# Changes to an antibody Fv modelled against ribosomal protein uL22

The target is large ribosomal subunit protein uL22 from Candidatus Atribacteria bacterium CG2_30_33_13.

Target sequence: MSIKAIGKYLPISARKGRQAVDIIRGKNANEALLAIKFLPNRSAKMVYNVLKSAIYNAQNNKDIKVEDLYVSEAFVNEGPTMKRFKPRAMGRASRIRKRSSHITIIVDNKGEGK

Starting Fv, numbered sequentially along each chain: VH: QVQLVQSGAEVKKPGSSVKVSCKASGYTFTDSVIHWVRQAPGQGLEWMGWILPAYNYTQYNEKFKGRVTITADKSTSTAYMELSSLRSEDTAVYYCARVDSDPSYWGQGTTVTVSS VL: DIQMTQSPSSLSASVGDRVTITCKASQNIILLLAWYQQKPGKAPKSLISSASTLQSGVPSRFSGSGSGTDFTLTISSLQPEDFATYFCQQLLGFSWTFGQGTKVEIK

Modelled complex:
Amino acid sequence: MSIKAIGKYLPISARKGRQAVDIIRGKNANEALLAIKFLPNRSAKMVYNVLKSAIYNAQNNKDIKVEDLYVSEAFVNEGPTMKRFKPRAMGRASRIRKRSSHITIIVDNKGEGK
Amino acid sequence: QVQLVQSGAEVKKPGSSVKVSCKASGYTFTDSVIHWVRQAPGQGLEWMGWILPAYNYTQYNEKFKGRVTITADKSTSTAYMELSSLRSEDTAVYYCARVDSDPSYWGQGTTVTVSS
Amino acid sequence: DIQMTQSPSSLSASVGDRVTITCKASQNIILLLAWYQQKPGKAPKSLISSASTLQSGVPSRFSGSGSGTDFTLTISSLQPEDFATYFCQQLLGFSWTFGQGTKVEIK
Repeated sequence: MSIKAIGKYLPISARKGRQAVDIIRGKNANEALLAIKFLPNRSAKMVYNVLKSAIYNAQNNKDIKVEDLYVSEAFVNEGPTMKRFKPRAMGRASRIRKRSSHITIIVDNKGEGK
Repeated sequence: QVQLVQSGAEVKKPGSSVKVSCKASGYTFTDSVIHWVRQAPGQGLEWMGWILPAYNYTQYNEKFKGRVTITADKSTSTAYMELSSLRSEDTAVYYCARVDSDPSYWGQGTTVTVSS
Repeated sequence: DIQMTQSPSSLSASVGDRVTITCKASQNIILLLAWYQQKPGKAPKSLISSASTLQSGVPSRFSGSGSGTDFTLTISSLQPEDFATYFCQQLLGFSWTFGQGTKVEIK
């Protein structure tokens, strides 16, 4: 049985998010949780929080052994890019772009297959 | 045969600094996080911070804001913890530790005494 | 920060007794809890990782249980070498935090 968590509208680029999720894909979920929190990647905290949510969601299911959960899927989709302005002196503003992403992490209860 | 060997005991005056070394052996130094933990006499354990030597990436306990600096020298496989502006309440045993493995490994401890 | 509260702060026990020490986390820490033993003048020694996994070389009379917020270390039959202080520690947060310790003394 697979359990999903999604972090939507996270203030990171999809490229940086993918670097972080690639590290955890296929790992035991508890081991992945420890590994991700020491990564120097700025998006690692956001991936950590989504992974933590997936594990918390799985804890609510009586038939799941949390110690055996693994990250079966992990991916990042681009979200909306917000256009904002930065105030400048004397009535001129410049545009800046604020990228967003959606992080999806799916954990599954490992059978014998590993 | 992982070992963490720390520098010797120190006696310091208030307002000074101390720098404790932790030499690692028996594993690839850059692959593991080194934590620094202290223990005042008769007290519990207090986490000070960690370093990942591969990237020189650190995290500090906010309590020590601005007073603690953790560094690593990859060429000697040695981590350092420097605590500045010492106070009498900084009197403690300071440990370095590697706890992301089975078993965990702790240095022998370095006693720092801060007194006039 | 995630706070860890141990109970009791100290206890007196005899050789052969069953000893139970509890640790409560201020928030759900899943299974990310460790137990340590410390004797006077010595560095802490890991006993249990991931709430229940016995570390290499630790006697089987030690066991850990729990998940979420409530955790227990049990010594099934206390031995003379088990008189020490025991600490729990959470590893979920980006900052480590420890319980205040439980001193196990000879009765």

All structures and effects described here come from computed predictions of the interface, not from measurements.

## 1. Heavy Val99Glu + heavy Ser104Asn + light Leu31Phe

Heavy Val99 and Ser104, in CDR-H3, make no steady target contact, while light Leu31, in CDR-L1, rests against target Val66 and Glu67. The mutant ranks higher than the start and becomes the best design so far.

In a shifted pose, heavy Glu99 forms a salt bridge with target Lys37 and touches Leu34 and Phe38. Light Phe31 keeps the leucine's partners and adds target Ala29, Asn30, Leu33 and Ile55, whereas heavy Asn104 makes no lasting contact. Charge pairing and broader coverage of a largely nonpolar patch probably help, but their contributions cannot be separated.

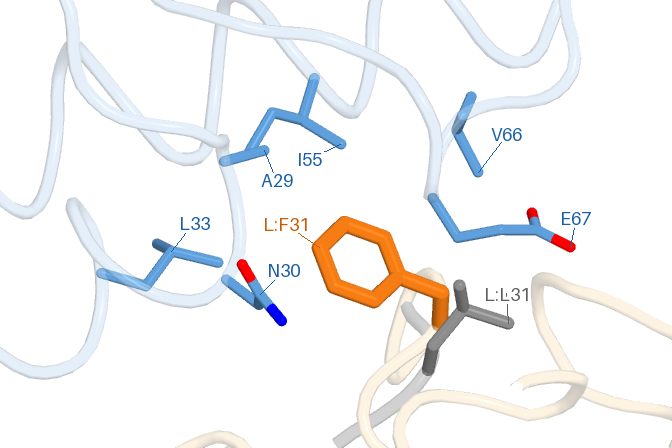
Light Leu31Phe, with the old side chain gray, the new one orange, and target Ala29, Asn30, Leu33, Ile55, Val66 and Glu67 blue. Here and below, any dashes link polar atoms that lie close in one sampled model; some don't hold up in repeat predictions, and the text doesn't count them.

## 2. Heavy Leu52Arg + light Phe31Tyr + light Leu92Tyr

Heavy Leu52, in CDR-H2, lies against target Phe38. Light Phe31 covers its patch, and the backbone of light Leu92, in CDR-L3, hydrogen-bonds to target Tyr48. This combination ranks lower than the best design so far and is dropped.

Heavy Arg52 only grazes target Phe38 and Leu39. Light Tyr31 hydrogen-bonds to target Asn30 but loses Ala29, Leu33 and Glu67, while light Tyr92 keeps the backbone bond and reaches target Lys52. Added polarity at nonpolar contacts may be responsible, though no change is isolated.

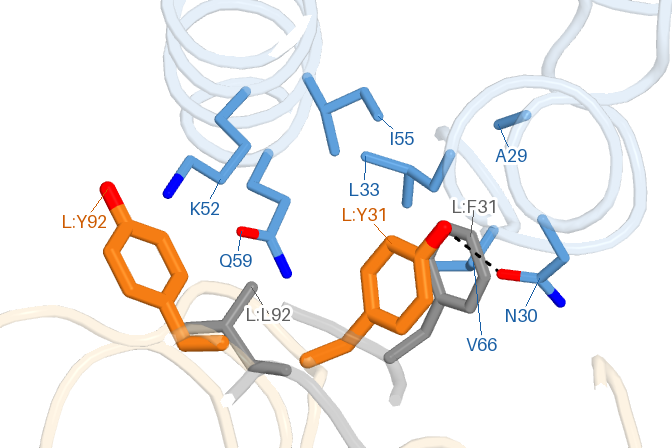
Light Phe31Tyr + Leu92Tyr, with target residues including Asn30, Lys52, Ile55 and Val66.

## 3. Light Ser52Ala + Gly93Tyr + Phe94Ile

Light Ser52, in CDR-L2, hydrogen-bonds to target Glu67. In CDR-L3, the Gly93 backbone bonds to target Lys37, and Phe94 touches target Lys37 and Phe38. The mutant is predicted to be strongly deleterious and is discarded.

No reliable pose emerges. The missing hydroxyl, the bulk replacing glycine or the loss of the phenylalanine ring could each contribute.

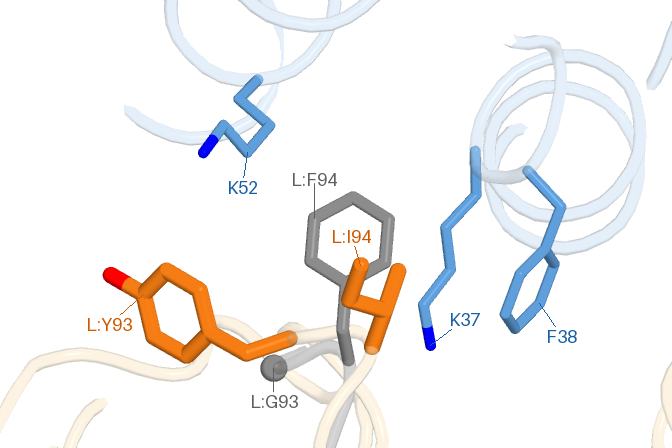
Light Gly93Tyr + Phe94Ile, with target Lys37, Phe38 and Lys52.

## 4. Heavy Leu52Phe

Heavy Leu52 contacts Phe38 in a target loop. Phenylalanine here is predicted to be beneficial, making this mutant the best design so far.

The ring retains target Phe38 and extends to Leu39. A larger nonpolar surface plausibly suits this hydrophobic loop, consistent with the weak contact made by arginine in mutant 2.

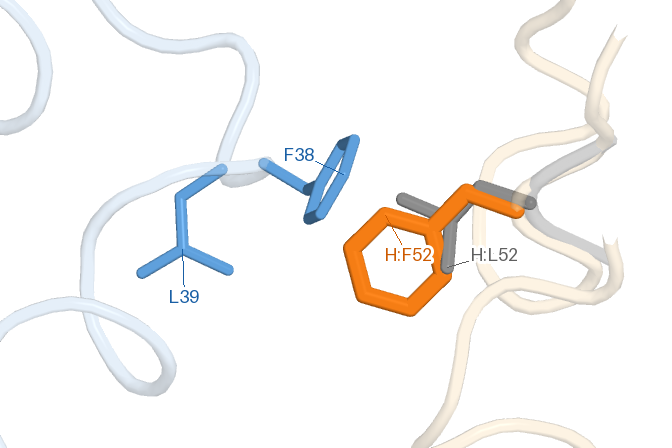
Heavy Leu52Phe, with target Phe38 and Leu39.

## 5. Heavy Ile34Leu + heavy Ala54Lys + light Gly93Ser

Heavy Ile34 (CDR-H1) and Ala54 (CDR-H2) have no steady partners on the target, and light Gly93 bonds to target Lys37 through its backbone. The mutant ranks far lower and is not kept.

Light Ser93 preserves that bond, and neither new heavy residue engages the target. Elsewhere, some contacts form while others vanish, including heavy Tyr55 with target Pro40 and light Asn28 with target Gln59. An indirect effect on loop shape is possible, but the contacts do not identify the cause.

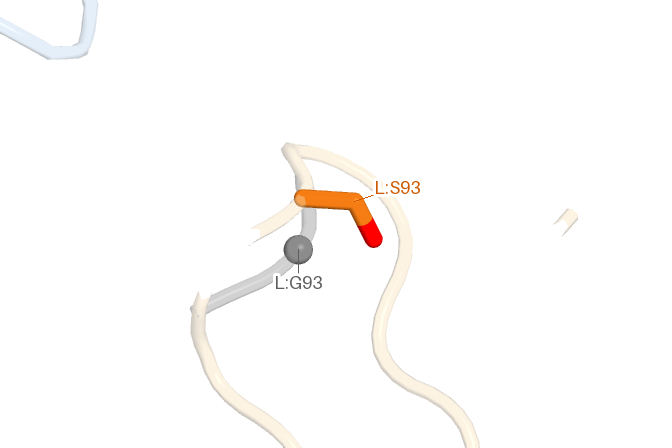
Light Gly93Ser, with no target residue near enough to be drawn.

## 6. Light Gly93Trp

This change puts the largest side chain on light Gly93, whose backbone bonds to target Lys37. It is predicted to be highly deleterious and is set aside.

The complex cannot be modelled with confidence. The position probably lacks room for a large ring, which would also fit the tyrosine in mutant 3.

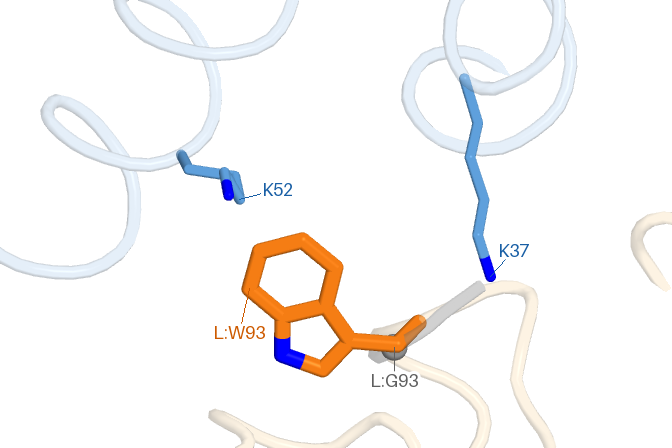
Light Gly93Trp laid onto the earlier design's pose, with target Lys37 and Lys52.

## 7. Light Ser50Arg

Light Ser50, in CDR-L2, only brushes target Asn30 and Glu67. With arginine, the design ranks lower, so serine stays.

Light Arg50 lies against target Asn30, to which heavy Ser101 gains a backbone hydrogen bond. These gains do not explain the decline, although arginine forms no salt bridge with target Glu67 to offset any cost of burying its charge.

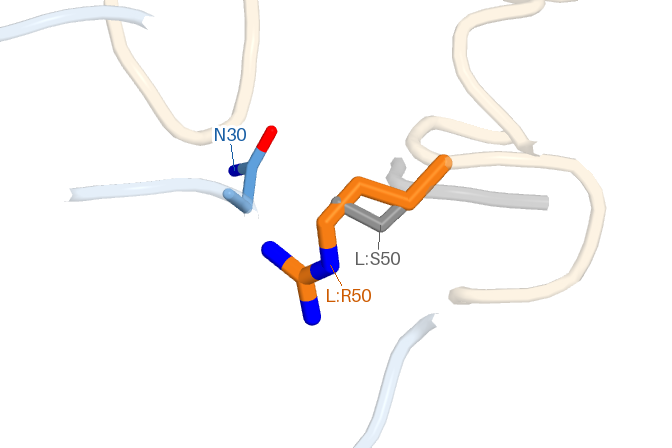
Light Ser50Arg, with target Asn30.

## 8. Heavy Tyr55Pro

Heavy Tyr55, in CDR-H2, covers target Leu39 and Pro40. Proline ranks far below the best design so far and is rejected.

The prediction settles on no dependable pose. Removing the ring probably uncovers the target's hydrophobic loop, and proline may also distort CDR-H2.

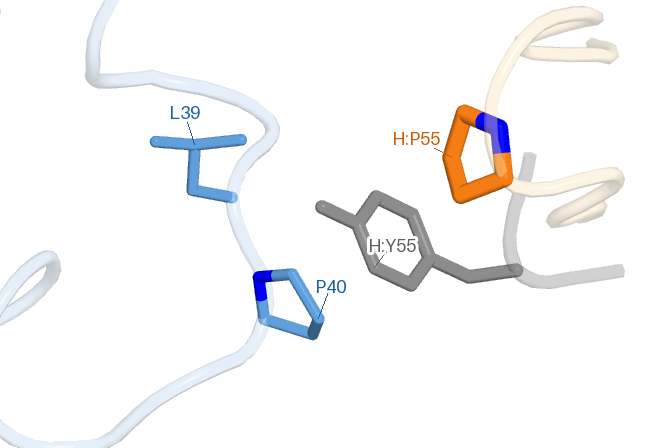
Heavy Tyr55Pro, with target Leu39 and Pro40.

## 9. Heavy Ser101Pro

Heavy Ser101, in CDR-H3, sits against Asn30, Glu31 and Leu34 on a target helix. The predicted effect of proline is strongly deleterious, and serine is retained.

The binder's placement becomes uncertain. Proline restricts the backbone and removes its amide hydrogen, which may prevent CDR-H3 from fitting against the helix.

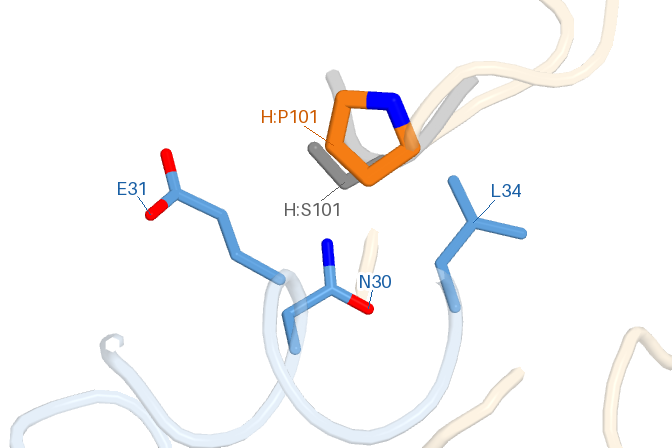
Heavy Ser101Pro, with target Asn30, Glu31 and Leu34.

## 10. Light Leu92Pro

Light Leu92 makes a backbone hydrogen bond to target Tyr48. The proline mutant ranks much lower and is not carried forward.

No trustworthy complex is obtained. Since tyrosine keeps this bond in mutant 2, the likely problem is proline's constraint on the CDR-L3 backbone.

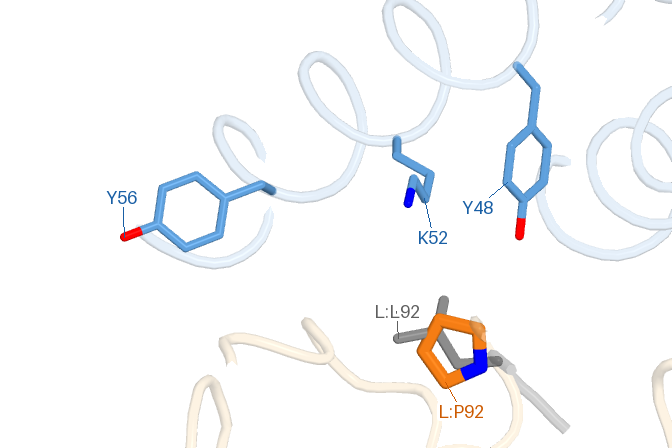
Light Leu92Pro, with target Tyr48, Lys52 and Tyr56.

## 11. Light Gly93Ser + Phe94Leu + Trp96Thr

Light Gly93 bonds to target Lys37, light Phe94 touches target Lys37 and Phe38, and light Trp96, also in CDR-L3, has no steady target contact. Together the changes are predicted to be neutral, and they are not adopted.

Light Ser93 makes only marginal contact with target Lys37, Leu94 keeps both partners, and Thr96 stays unengaged. Heavy Tyr57 gains target Phe38 and a hydrogen bond to Lys45, perhaps offsetting heavy Ser101's loss of target Asn30 and Leu34. Serine at light 93 is thus tolerated in this setting, so it need not be the cause of the decline in mutant 5.

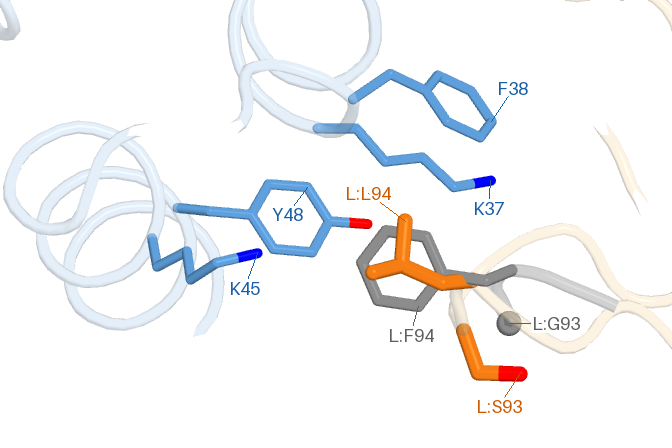
Light Gly93Ser + Phe94Leu, with target Lys37, Phe38, Lys45 and Tyr48.

## 12. Heavy Tyr55Arg

Arginine replaces the heavy-chain ring that rests on target Leu39 and Pro40. The design ranks far lower, and tyrosine remains.

No convincing pose is found. Because both arginine and proline have this effect, loss of aromatic packing is the simplest shared explanation.

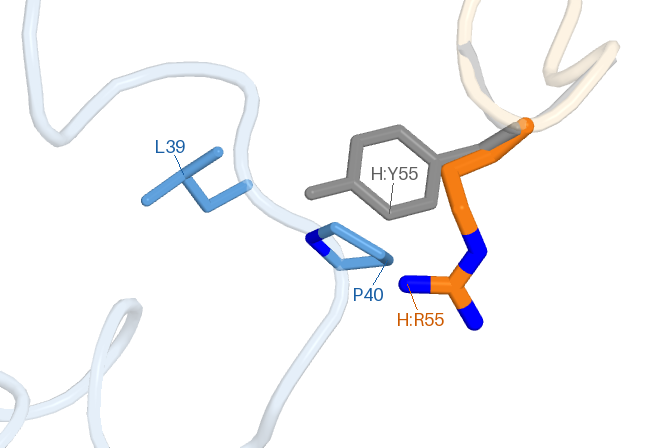
Heavy Tyr55Arg laid onto the earlier design's pose, with target Leu39 and Pro40.

## 13. Light Leu91Gln

Light Leu91, in CDR-L3, hydrogen-bonds to target Lys37 through its backbone. Glutamine is predicted to be deleterious and is not kept.

The bond survives, but heavy Ser101 loses target Leu34 and light Ile30 loses target Gln59. The leucine side chain may help position the surrounding loops.

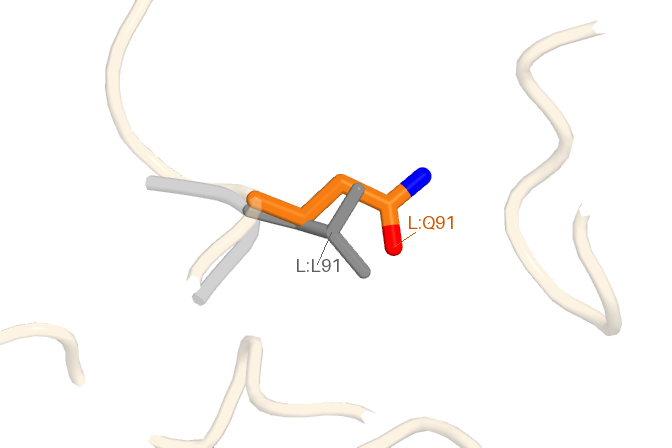
Light Leu91Gln, with no target residue within drawing range.

## 14. Light Phe31Tyr + Leu32Trp + Ser50Gly

Light Phe31 spans the patch around target Leu33, Ile55 and Val66. Neighboring light Leu32 also touches target Leu33, while light Ser50 skims target Asn30 and Glu67. The combination ranks far lower and is discarded.

Its pose is unresolved. A hydroxyl and a bulky indole may crowd the patch, or glycine may loosen CDR-L2. Tyrosine at light 31 also appears in mutant 2, but is never tested alone.

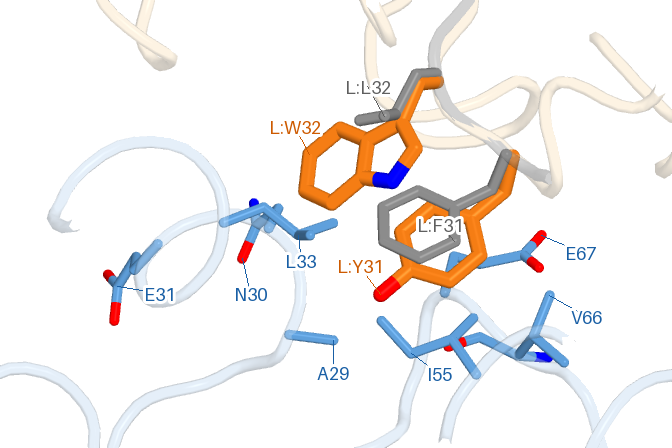
Light Phe31Tyr + Leu32Trp laid onto the earlier design's pose, with target residues including Asn30, Leu33, Ile55 and Val66.

## 15. Light Leu91Ile

An isomer replaces light Leu91, whose backbone bonds to target Lys37. The change is predicted to be strongly deleterious, so leucine stays.

Light Ile91 keeps the bond and adds target Leu34, and light Ser50 gains a hydrogen bond to target Asn30. However, light Phe31 and Ser52 both lose target Glu67. Taken with the glutamine result, this suggests that leucine's shape matters, beyond its hydrophobicity.

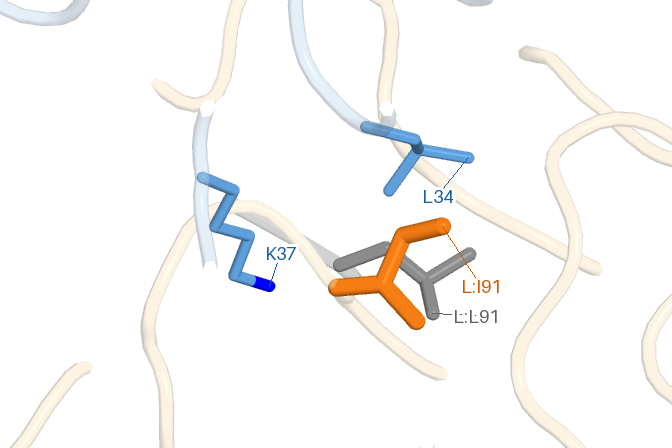
Light Leu91Ile, with target Leu34 and Lys37.

## 16. Heavy Thr30Ala + heavy Ser101Ala + light Ser52Arg

Heavy Thr30, in CDR-H1, makes no steady target contact. Heavy Ser101 touches target Asn30, Glu31 and Leu34, and light Ser52 hydrogen-bonds to target Glu67. The mutant ranks about level with the best design so far, which is retained.

Heavy Ala30 remains unengaged, and heavy Ala101 loses only target Leu34. Light Arg52 forms a salt bridge with target Glu67, and heavy Asp102 gains a hydrogen bond to target Asn30. Gains and losses may cancel. Tolerance of alanine suggests that proline's effect at heavy 101 arises from the backbone more than from the missing hydroxyl.

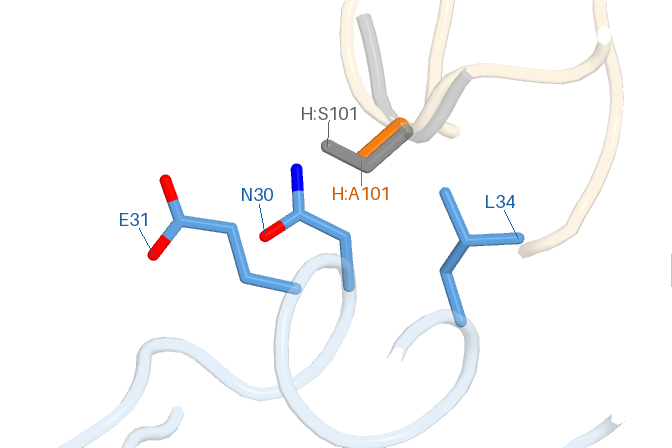
Heavy Ser101Ala, with target Asn30, Glu31 and Leu34.

## The final design and what the target favors

The best design overall is mutant 4, carrying heavy Leu52Phe + Val99Glu + Ser104Asn and light Leu31Phe. It ranks higher than the start, and its interface is predicted with moderate confidence.

Final sequence: VH: QVQLVQSGAEVKKPGSSVKVSCKASGYTFTDSVIHWVRQAPGQGLEWMGWIFPAYNYTQYNEKFKGRVTITADKSTSTAYMELSSLRSEDTAVYYCAREDSDPNYWGQGTTVTVSS VL: DIQMTQSPSSLSASVGDRVTITCKASQNIIFLLAWYQQKPGKAPKSLISSASTLQSGVPSRFSGSGSGTDFTLTISSLQPEDFATYFCQQLLGFSWTFGQGTKVEIK

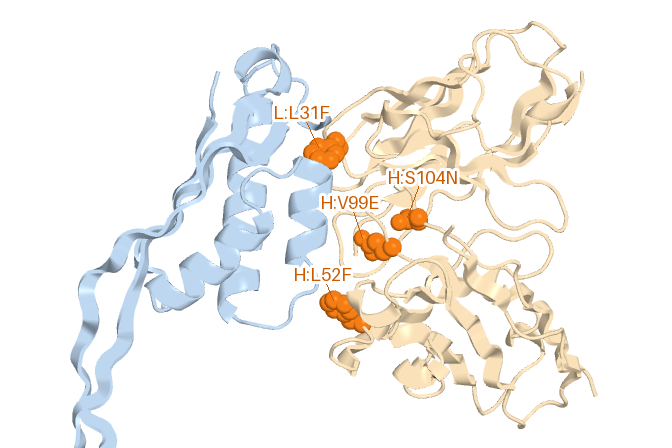
The final complex, with the target pale blue, the binder pale orange and side chains that differ from the start as orange spheres.

The predictions favor aromatic side chains at heavy 52 and 55 over the target's Phe38–Pro40 loop, alongside heavy Val33 and Trp50. Target Lys37 pairs with heavy Glu99 and bonds to the backbone of light 91 and 93, while light 92 bonds to target Tyr48. Light Phe31 covers the helical patch around target Leu33, Ile55 and Val66, although its benefit and that of heavy Glu99 are seen only together. Light Asn28 and Ser52 supply polar partners for target Gln59 and Glu67.

The models also favor keeping leucine at light 91 and small residues at light 50, light 93 and heavy 101. They disfavor proline at heavy 55, heavy 101 and light 92, large rings at light 93, and arginine at heavy 55 or light 50. An added contact or salt bridge does not by itself ensure stronger predicted binding.